The target is a tetratricopeptide repeat-containing protein from Microbispora, possibly one domain of it.

Target sequence: MDLWQYQAALEELKAAPEPGAKLSALLKAAESCNGELAHGLETEWLDEHRYPLTRSRADVLSQLAELCGDDDPEQALVALEKARTLDPDTEEPYLRIIRLQLSLGRRDDARRTAKLLRQRQAGLGIPPHPRTERALAALFAGKES

Starting design, a 71-residue minibinder: SASRRRIRREARIARELADFASDLRRELEEMLRNGDNGPYSDEELEEMIELAEMLAAFFRLMEARLERLAQ

Co-folded model of the target and the binder:
């Protein structure tokens, strides 16, 4: 993280007149810290008339899991499970959970998570996607990307 | 060294961001408790409270990582 980005975030927070603006500034700072993995938090969701708070919460939880990863895999897993619950239609959290569960030797848990993904996609009427099945096969074969 | 001083400043700023997020969480909780929601529904305040809590945790972990790097 560049020092200028942190300082700019603090100045924006000091100028923020209301809770929504303060939250926007904090999210912007968090997105800057996670540059390569940031997928662009929607700043206009912080407008008091429109917001996708659920997606922003899922994104922050995913970033938290990344920070925890090697040092605290249990906390990373807790954060990812919450992200999955908040955004159950997105494949990425499930794959990250499975990867982490397998790295912890929890193969039965990983199989259950894969089953949840397939059930959710079926419930949405999404046919099994070959890329999803290849990703799952690679993960369970012990092949890590 | 200049690199170490820079990283320590970043850690201090991350701590300040975490403190701001914690203060925001408390402010939102008071608004919900008092029924003084402004433009937000109770449900919106609850979601904002959780997001502020997660951001506080994020910046505290960032501070800890930066402090380790400055060692």
């Amino acid at each position: 993280m560049d020092l200028w980005q942190y300082q700019a975030a603090l100045e924006e927070l000091k100028a923020a007149p209301e809770p929504g603006a303060k939250l926007s500034a904090l999210l912007k700072a968090a997105e800057s810290c996670n540059g390569e993995l940031a997928h662009g938090l929607e700043t206009e969701w912080l407008d008091e008339h429109r917001y996708p708070l659920t997606r922003s919460r899922a994104d922050v939880l995913s970033q938290l899991a990344e920070l925890c990863g090697d040092d605290d895999p249990e906390q990373a897993l807790v954060a990812l499970e919450k992200a999955r619950t908040l955004d159950p239609d997105t494949e990425e959290p499930y794959l990250r959970i499975i990867r982490l569960q397998l790295s912890l030797g929890r193969r039965d848990d990983a199989r259950r998570t894969a089953k949840l993904l397939r059930q959710r996609q079926a419930g949405l009427g999404i046919p099994p996607h070959p890329r999803t099945e290849r990703a799952l096969a690679a993960l369970f074969a012990g092949k890590e990307s | 060294s200049a690199s170490r001083r820079r990283i320590r400043r970043e850690a201090r700023i991350a701590r300040e961001l975490a403190d701001f997020a914690s203060d925001l969480r408390r402010e939102l909780e008071e608004m919900l408790r008092n029924g003084d929601n402004g433009p937000y529904s109770d449900e919106e305040l609850e979601e904002m409270i959780e997001l502020a809590e997660m951001l506080a945790a994020f910046f505290r972990l960032m501070e800890a990582r930066l402090e380790r790097l400055a060692q």

The structures here, and every effect on binding, come from computation and not from experiment.

The first mutant changes three binder residues: Leu24 to Lys, Glu44 to Asp and Phe58 to Ile. Predicted binding is greatly reduced, and the starting design remains the best design so far. Leu24, on helix 1, had rested against target Pro19, Lys22 and Leu23, while Phe58, on helix 2, had filled a patch of Ala30, Cys33, Gln63 and Leu67. The model no longer places the mutant reliably. Lys24 would put a positive charge near Lys22, which may contribute.

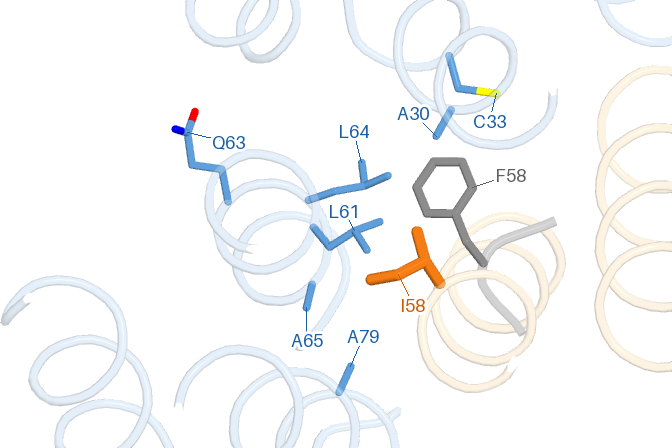
Binder Phe58 (gray) changed to Ile (orange), with target Ala30, Cys33, Gln63 and Leu64 in blue. These views use one predicted model apiece and draw its polar contacts as dashes; the description keeps to bonds found in a majority of the models.

The next mutant combines Leu24 to Asp, Ala57 to Gln and Phe58 to Met. Predicted binding is improved, and this becomes the best design so far. Asp24 still touches Pro19 and Lys22 and adds a hydrogen bond to the backbone of target Leu23. Gln57 makes fuller contact with Leu64 than Ala57 did, and Met58 keeps Ala30 and Gln63 while trading Cys33 and Leu67 for Leu64. An acid beside Lys22 is a plausible benefit, but the three mutations cannot be separated.

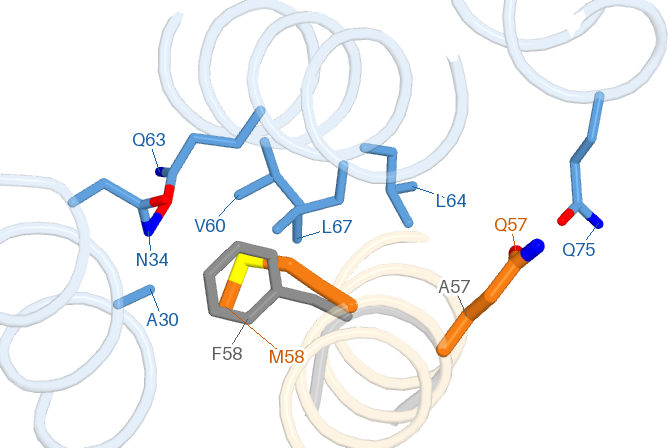
Binder Phe58 to Met and Ala57 to Gln, with target Ala30, Gln63, Leu64 and Leu67.

Asp24 to Glu, Leu28 to Phe and Gln57 to Asp come next. Predicted binding is greatly reduced, so the best design so far is kept. Asp24 had its contacts with Lys22 and Leu23, Leu28 leaned on Pro19, and Gln57 lay against Leu64; the mutant has no dependable pose in which to look for replacements. Glu24 keeps the negative charge, so charge alone does not explain the result. Asp57 would set a charge against greasy Leu64, a possible cost.

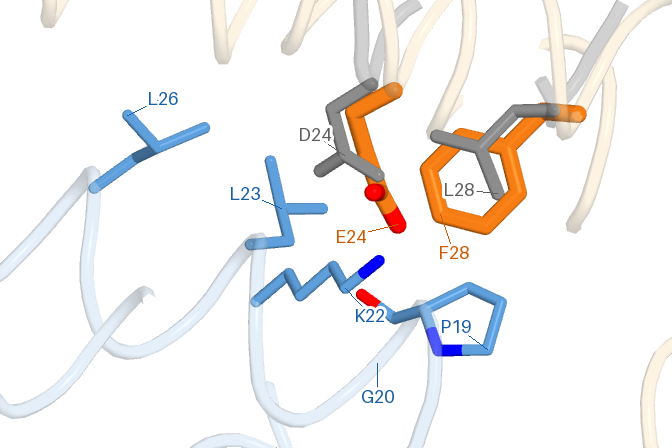
Binder Asp24 to Glu and Leu28 to Phe, with target Pro19, Lys22 and Leu23.

Another mutant carries Phe20 to Leu, Leu51 to Lys, Phe59 to Met and Leu61 to Lys. Its predicted binding is greatly reduced, and the best design so far stands. Phe20 had met target Leu10 and Leu13, Phe59 had met Ala29 and Ala30, and Leu61 had met Leu67. Leu51, on helix 2, had the broadest contact, touching Leu23, Leu27, Ser56, Arg57 and Val60. Lysines at 51 and 61 would bring charge to largely nonpolar surroundings, a likely reason the modelled complex becomes uncertain.

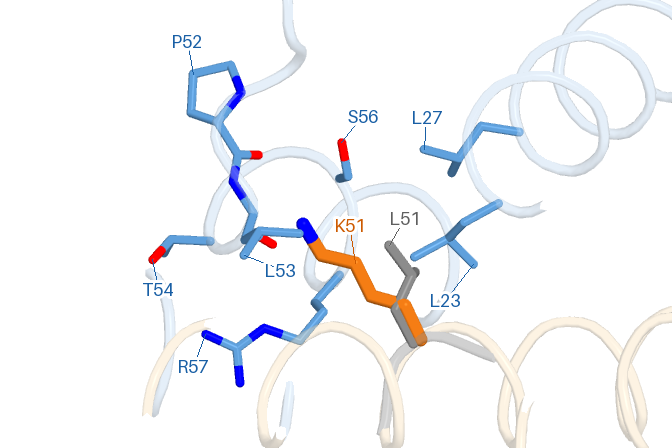
Binder Leu51 to Lys, laid onto the earlier design's pose, with target Leu23, Leu27, Ser56 and Arg57.

Ile13 to Val, Leu28 to Lys and Glu50 to Gln are tried together. Predicted binding is greatly reduced, leaving the best design so far in place. Ile13 had covered Leu3, Tyr6, Gln7 and Leu10, Leu28 had touched Pro19, and Glu50 had formed salt bridges with target Arg57 and Lys82. Gln50 has no charge with which to keep those bridges, which may account for part of the loss; the binder's placement is too uncertain to say more.

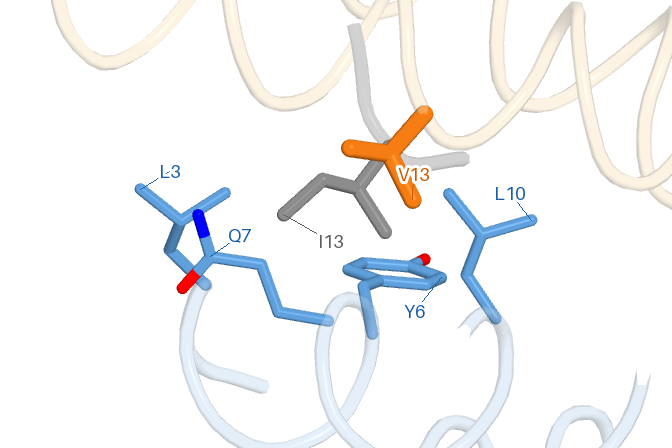
Binder Ile13 to Val, with target Leu3, Tyr6, Gln7 and Leu10.

Three helix 2 mutations follow: Glu44 to Thr, Leu51 to Met and Phe59 to Lys. Predicted binding is greatly reduced, and the best design so far is unchanged. Glu44 had touched Leu53, Leu51 had spanned Leu23 to Val60, and Phe59 had lain on Ala29 and Ala30. Met51 is still nonpolar, but Lys59 would turn a charge towards the two alanines, the more obvious mismatch in a mutant whose pose is not trustworthy.

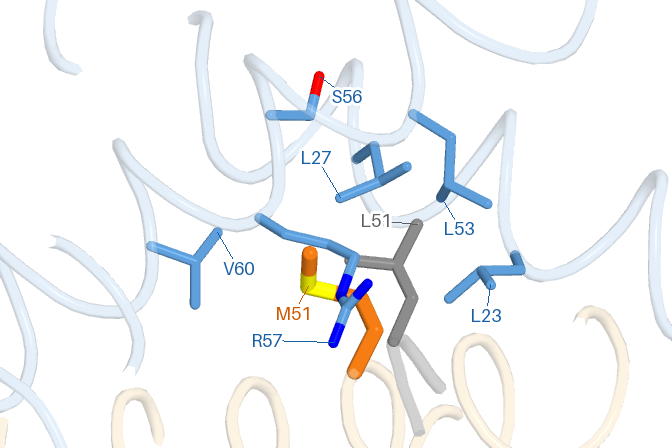
Binder Leu51 to Met, with target Leu23, Leu27, Arg57 and Val60.

Met54 to Leu and Met62 to Asn make up the next mutant. Predicted binding is improved, and both mutations carry forward in the new best design so far. Leu54 keeps the contacts with Arg57 and Leu61 and adds Leu64. Met62 had touched Cys33; Asn62 instead forms a hydrogen bond with target Tyr6. A polar side chain that finds a polar partner may help, though either mutation could be responsible.

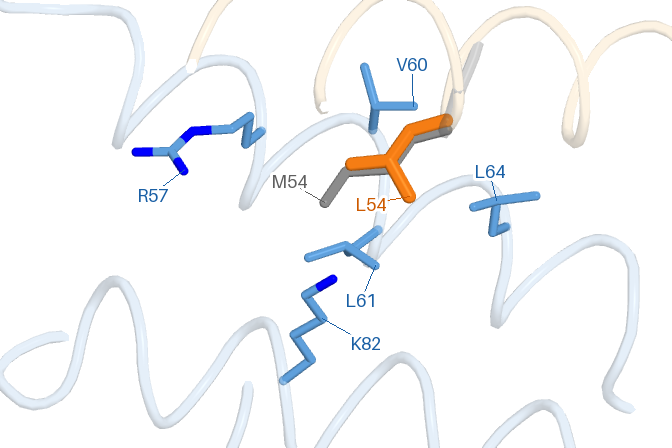
Binder Met54 to Leu, with target Arg57, Leu61 and Leu64.

A mutant with Ala21 to Val, Glu47 to Leu, Phe59 to Tyr and Leu61 to Ala is modelled next. Predicted binding is greatly reduced, and the best design so far holds. Ala21 had touched Leu26, Phe59 the two alanines, and Leu61 both Leu64 and Leu67. Glu47 had contacted Leu53 and formed a salt bridge with Arg57. Leu47 cannot form that bridge, one plausible cost among four mutations, and no reliable pose shows what replaces it.

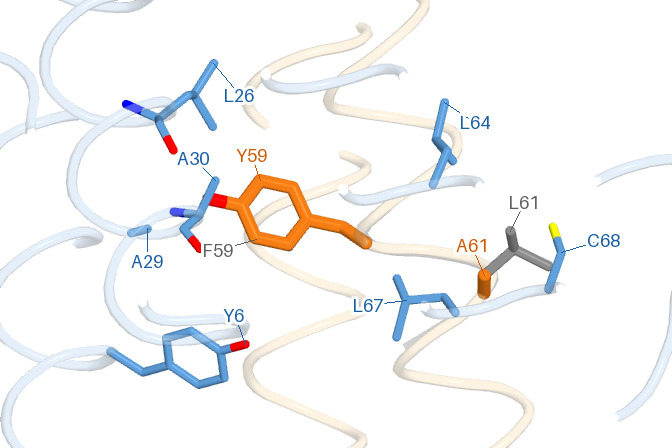
Binder Phe59 to Tyr and Leu61 to Ala, laid onto the earlier design's pose, with target Ala29, Ala30, Leu64 and Leu67.

Glu10 to Gln, Glu16 to Gln and Met31 to Arg all lie on helix 1. Predicted binding is essentially unchanged, and the best design so far is retained. Gln10 sits more firmly against Leu3 and Tyr6 than Glu10 did, Gln16 still touches Leu10, and Arg31 still touches Pro19. The acids at 10 and 16 had no salt bridge to the target, which may be why losing their charge matters little.

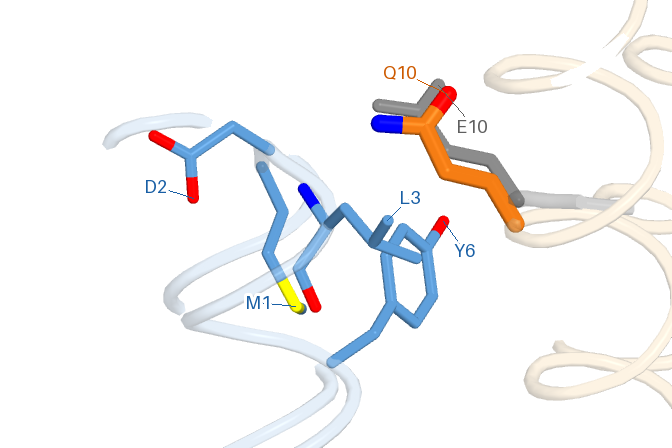
Binder Glu10 to Gln, with target Met1, Leu3 and Tyr6.

Asp24 to Tyr, Tyr40 to His, Leu54 to Met and Met58 to Arg form the next mutant. Predicted binding is greatly reduced, so the best design so far persists. Asp24 had met Pro19 and Lys22, Tyr40 in the loop had hydrogen-bonded with target Glu18, and Leu54 and Met58 had both met Leu64. Arg58 would bring a charge up to Ala30 and Leu64, a likely contributor, but the model offers no firm interface to check.

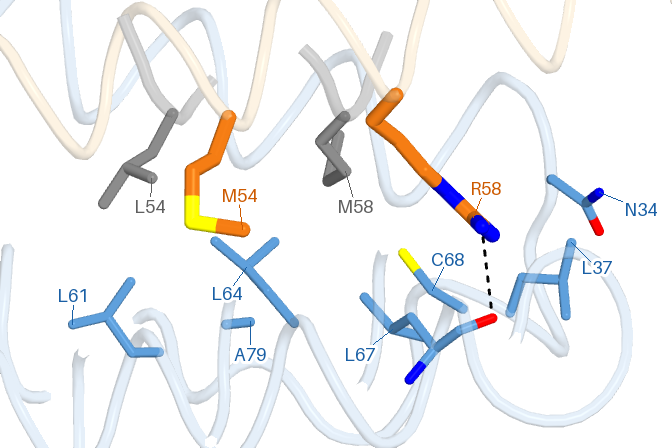
Binder Met58 to Arg and Leu54 to Met, with target Leu61, Leu64 and Leu67.

Next come Glu10 to Val and Leu28 to Arg. Predicted binding is reduced, and the best design so far stays. Val10 makes good contact with Leu3 and Tyr6, and Arg28 both touches Pro19 and hydrogen-bonds to its backbone. Around them, however, Asp24 and Met31 lose Pro19, and Tyr40 loses its bond with Glu18. The larger Arg28 may be crowding its neighbours, at a cost greater than its own new bond.

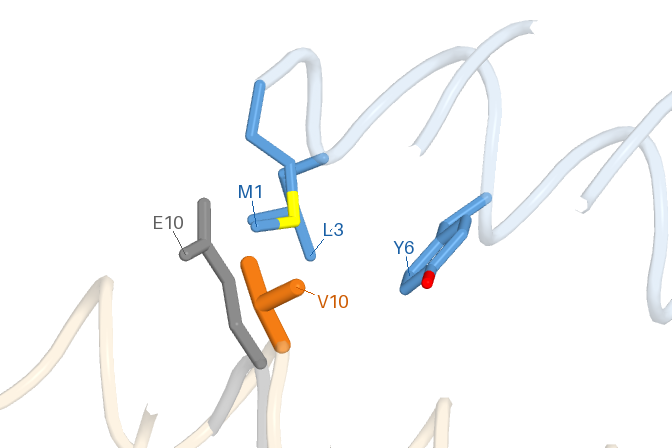
Binder Glu10 to Val, with target Met1, Leu3 and Tyr6.

Ile13 to Thr, Glu50 to Trp and Ala52 to Gly are combined. Predicted binding is greatly reduced, and the best design so far is kept. Thr13 retains Tyr6 and Leu10 but gives up Leu3. Trp50 touches Arg57, Leu61 and Leu86 but cannot form the salt bridge Glu50 had with Arg57, a probable cost. Leu51 also loses Ser56 and Arg57, while Gly52 meets Leu23 as lightly as Ala52 did.

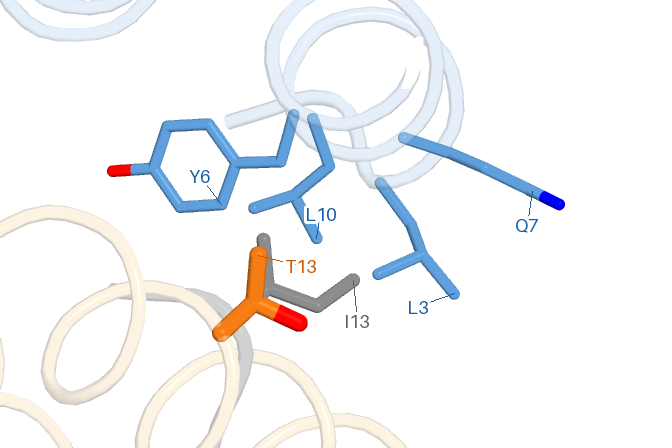
Binder Ile13 to Thr, with target Leu3, Tyr6 and Leu10.

Asp24 to Ile, Glu50 to Asp, Leu51 to Ser and Arg65 to Val are made together. Predicted binding is greatly reduced, and the best design so far survives. Asp24 had met Lys22, Glu50 had paired with Arg57, and Arg65 had only grazed Leu67. Small, polar Ser51 is a poor substitute for Leu51 among Leu23, Leu27 and Val60, which probably hurts; the mutant's pose is too doubtful to confirm it.

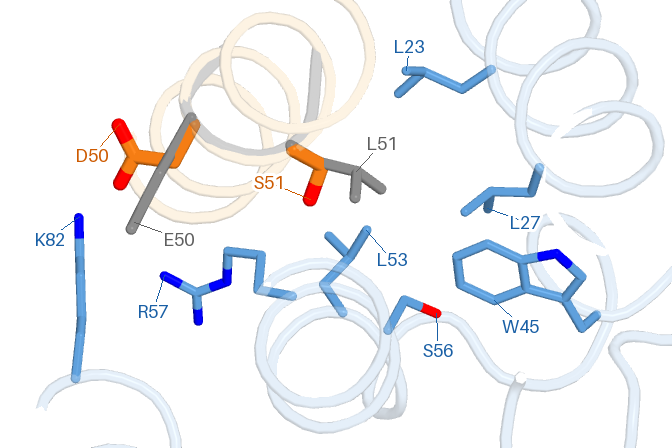
Binder Leu51 to Ser and Glu50 to Asp, laid onto the earlier design's pose, with target Leu23, Leu27, Ser56 and Arg57.

Four helix 1 mutations follow: Glu10 to Gln, Ile13 to Gly, Ala14 to Ser and Glu16 to Gln. Predicted binding is improved, and this is the new best design so far. Gln10 touches Leu3 and Tyr6 and hydrogen-bonds to the backbone of target Met1. Ser14 gains contact with Tyr6, and Gln16 keeps Leu10. Gly13 gives up nearly all that Ile13 touched. The new contacts at 10 and 14 may outweigh that loss, but the contacts do not show why glycine is tolerated.

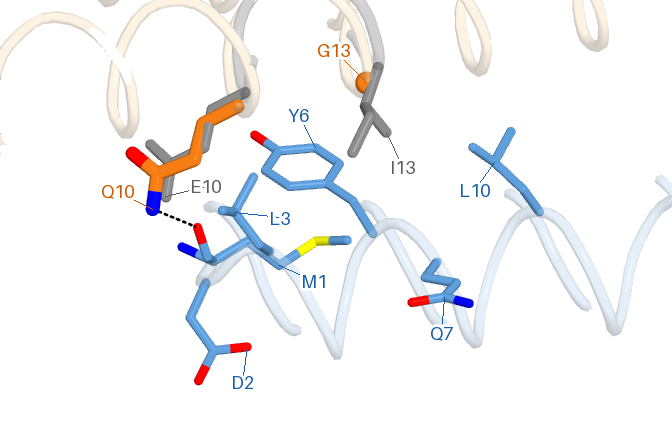
Binder Glu10 to Gln and Ile13 to Gly, with target Met1, Leu3, Tyr6 and Leu10.

Gln10 to Thr, Asp24 to Leu, Glu47 to Leu and Glu50 to Asp are next. Predicted binding is greatly reduced, and the best design so far is not replaced. Thr10 loses the bond to Met1, and Leu24 loses the one to Leu23's backbone while still touching Pro19, Lys22 and Leu23. Leu47 and Asp50 have no lasting contact with the target, so both salt bridges to Arg57 are gone, a likely major cost.

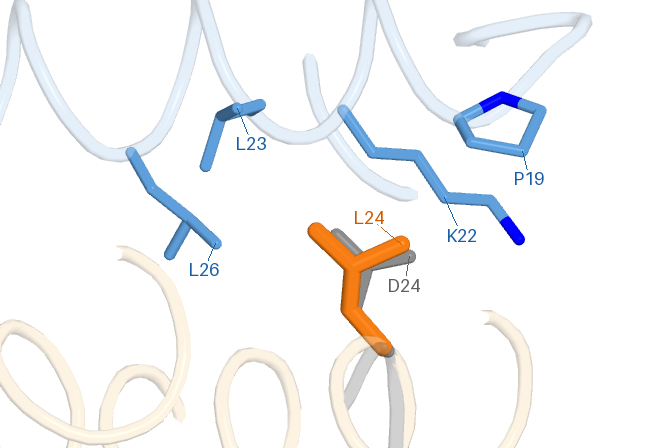
Binder Asp24 to Leu, with the old binder laid onto the new pose, and target Pro19, Lys22 and Leu23.

Glu44 to Gln and Glu50 to Lys make a smaller set. Predicted binding is reduced, and the best design so far remains. Gln44 only grazes Leu53, where Glu44 had made firm contact. Lys50 still touches Arg57, but a salt bridge has become two positive charges close together, which probably weakens the fit. Glu47 also loses its contact with Arg57.

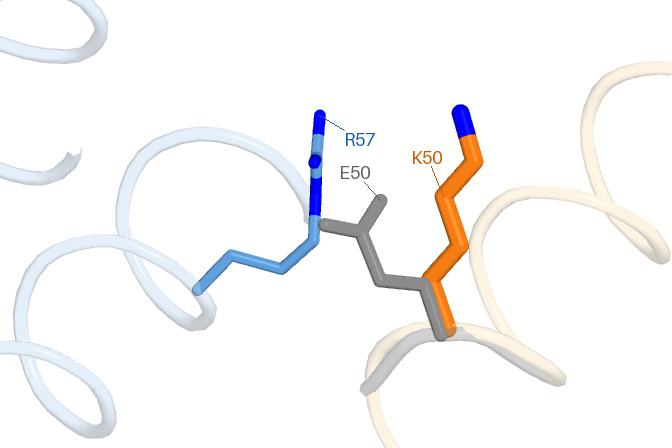
Binder Glu50 to Lys, with target Arg57.

Leu17 to Glu and Glu47 to Asp come as a pair. Predicted binding is greatly reduced, and the best design so far stays in front. Leu17 had touched Tyr6 and Leu10, whereas Glu17 merely brushes Ala30. Asp47 bridges to Lys82 in place of Arg57, and the whole binder sits differently. Charge is a poor match for the nonpolar surface Leu17 covered, which may be what shifts it.

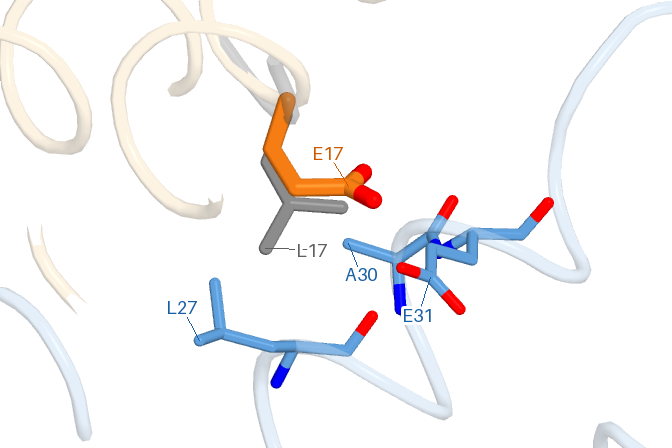
Binder Leu17 to Glu, with the old binder laid onto the new pose, and target Leu27, Ala30 and Glu31.

Glu27 to Asp, Glu43 to Asp, Asn62 to Gln and Leu66 to Ile are four conservative mutations. Predicted binding is about the same, and the best design so far is retained. Asp27 keeps Pro19 but loses the salt bridge with Lys22, perhaps because it is shorter. Gln62 keeps the hydrogen bond with Tyr6 and adds Cys33. Residue 43 has no lasting target contact either way, and residue 66 just reaches Tyr6 in both forms.

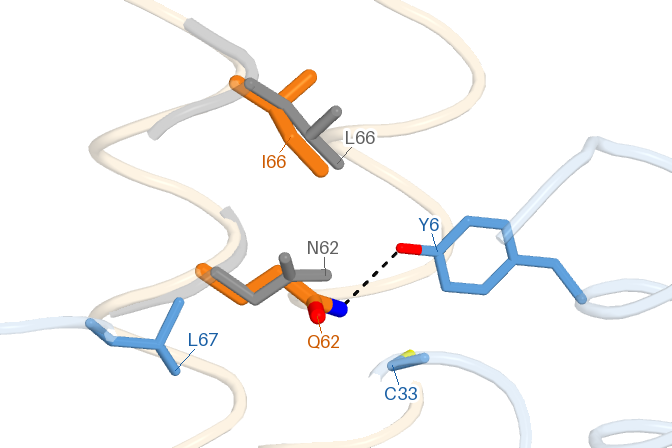
Binder Asn62 to Gln and Leu66 to Ile, with target Tyr6, Cys33 and Leu67.

Glu44 to Leu, Gln57 to Phe and Phe59 to Tyr are placed together on helix 2. Predicted binding is greatly reduced, and the best design so far is left as it was. Glu44 had touched Leu53, Gln57 had lightly met Leu64, and Phe59 had covered Ala29, Ala30 and Cys33. Tyr59 adds a polar group facing that nonpolar patch, a possible cost, but with no convincing pose the contacts cannot settle which mutation matters.

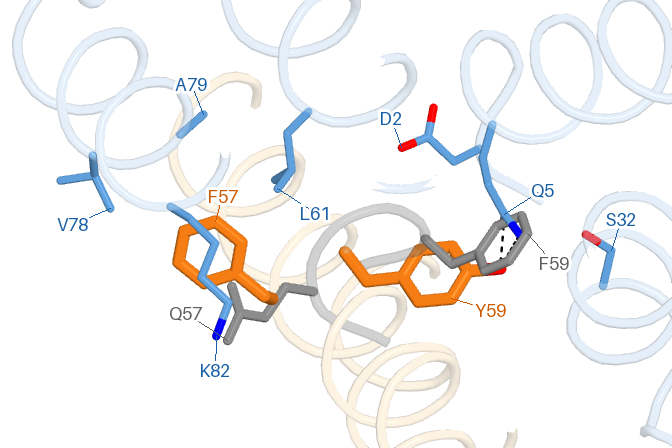
Binder Gln57 to Phe and Phe59 to Tyr, with target Ser32, Leu61 and Ala79.

The best design overall is the one that introduced Gln10, Gly13, Ser14 and Gln16, and its predicted binding is far better than that of the starting design: SASRRRIRRQARGSRQLADFASDDRRELEEMLRNGDNGPYSDEELEEMIELAELLAQMFRLNEARLERLAQ

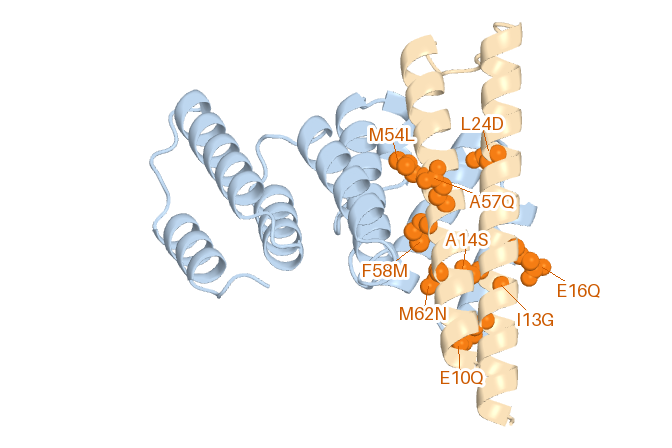
The whole complex, target pale blue and binder pale orange, with the side chains that differ from the starting design as orange spheres.

The predictions favor a binder that meets this target with two helices of different character. On helix 2, Leu51 and Phe59 cover the nonpolar surface from Leu23 and Leu27 to Ala29 and Ala30. Every replacement tried at either position, nonpolar ones included, came in a mutant with greatly reduced predicted binding, always alongside other mutations. Leu is favored at 54, and Met at 58 over Phe, Ile or Arg. Beside them, Glu47 and Glu50 should stay acidic and full length to pair with target Arg57; no substitute at either position helped, and Lys50 is best avoided.

On helix 1, Leu17 and Phe20 supply nonpolar contact with Tyr6, Leu10 and Leu13, and Leu28 suits Pro19 better than the Phe, Lys or Arg tried there. Asp24 is the favored residue near Lys22 and Leu23: Glu, Leu, Ile, Tyr and Lys all appeared in weaker mutants, though never alone. Polar side chains do well at the edges, with Gln10 near Met1 and either Asn or Gln at 62 for Tyr6. Gly13 belongs to the best design, but its own contribution is unresolved. Above all, avoid placing charge against the leucine and alanine surface, and avoid giving up the acids that face Arg57.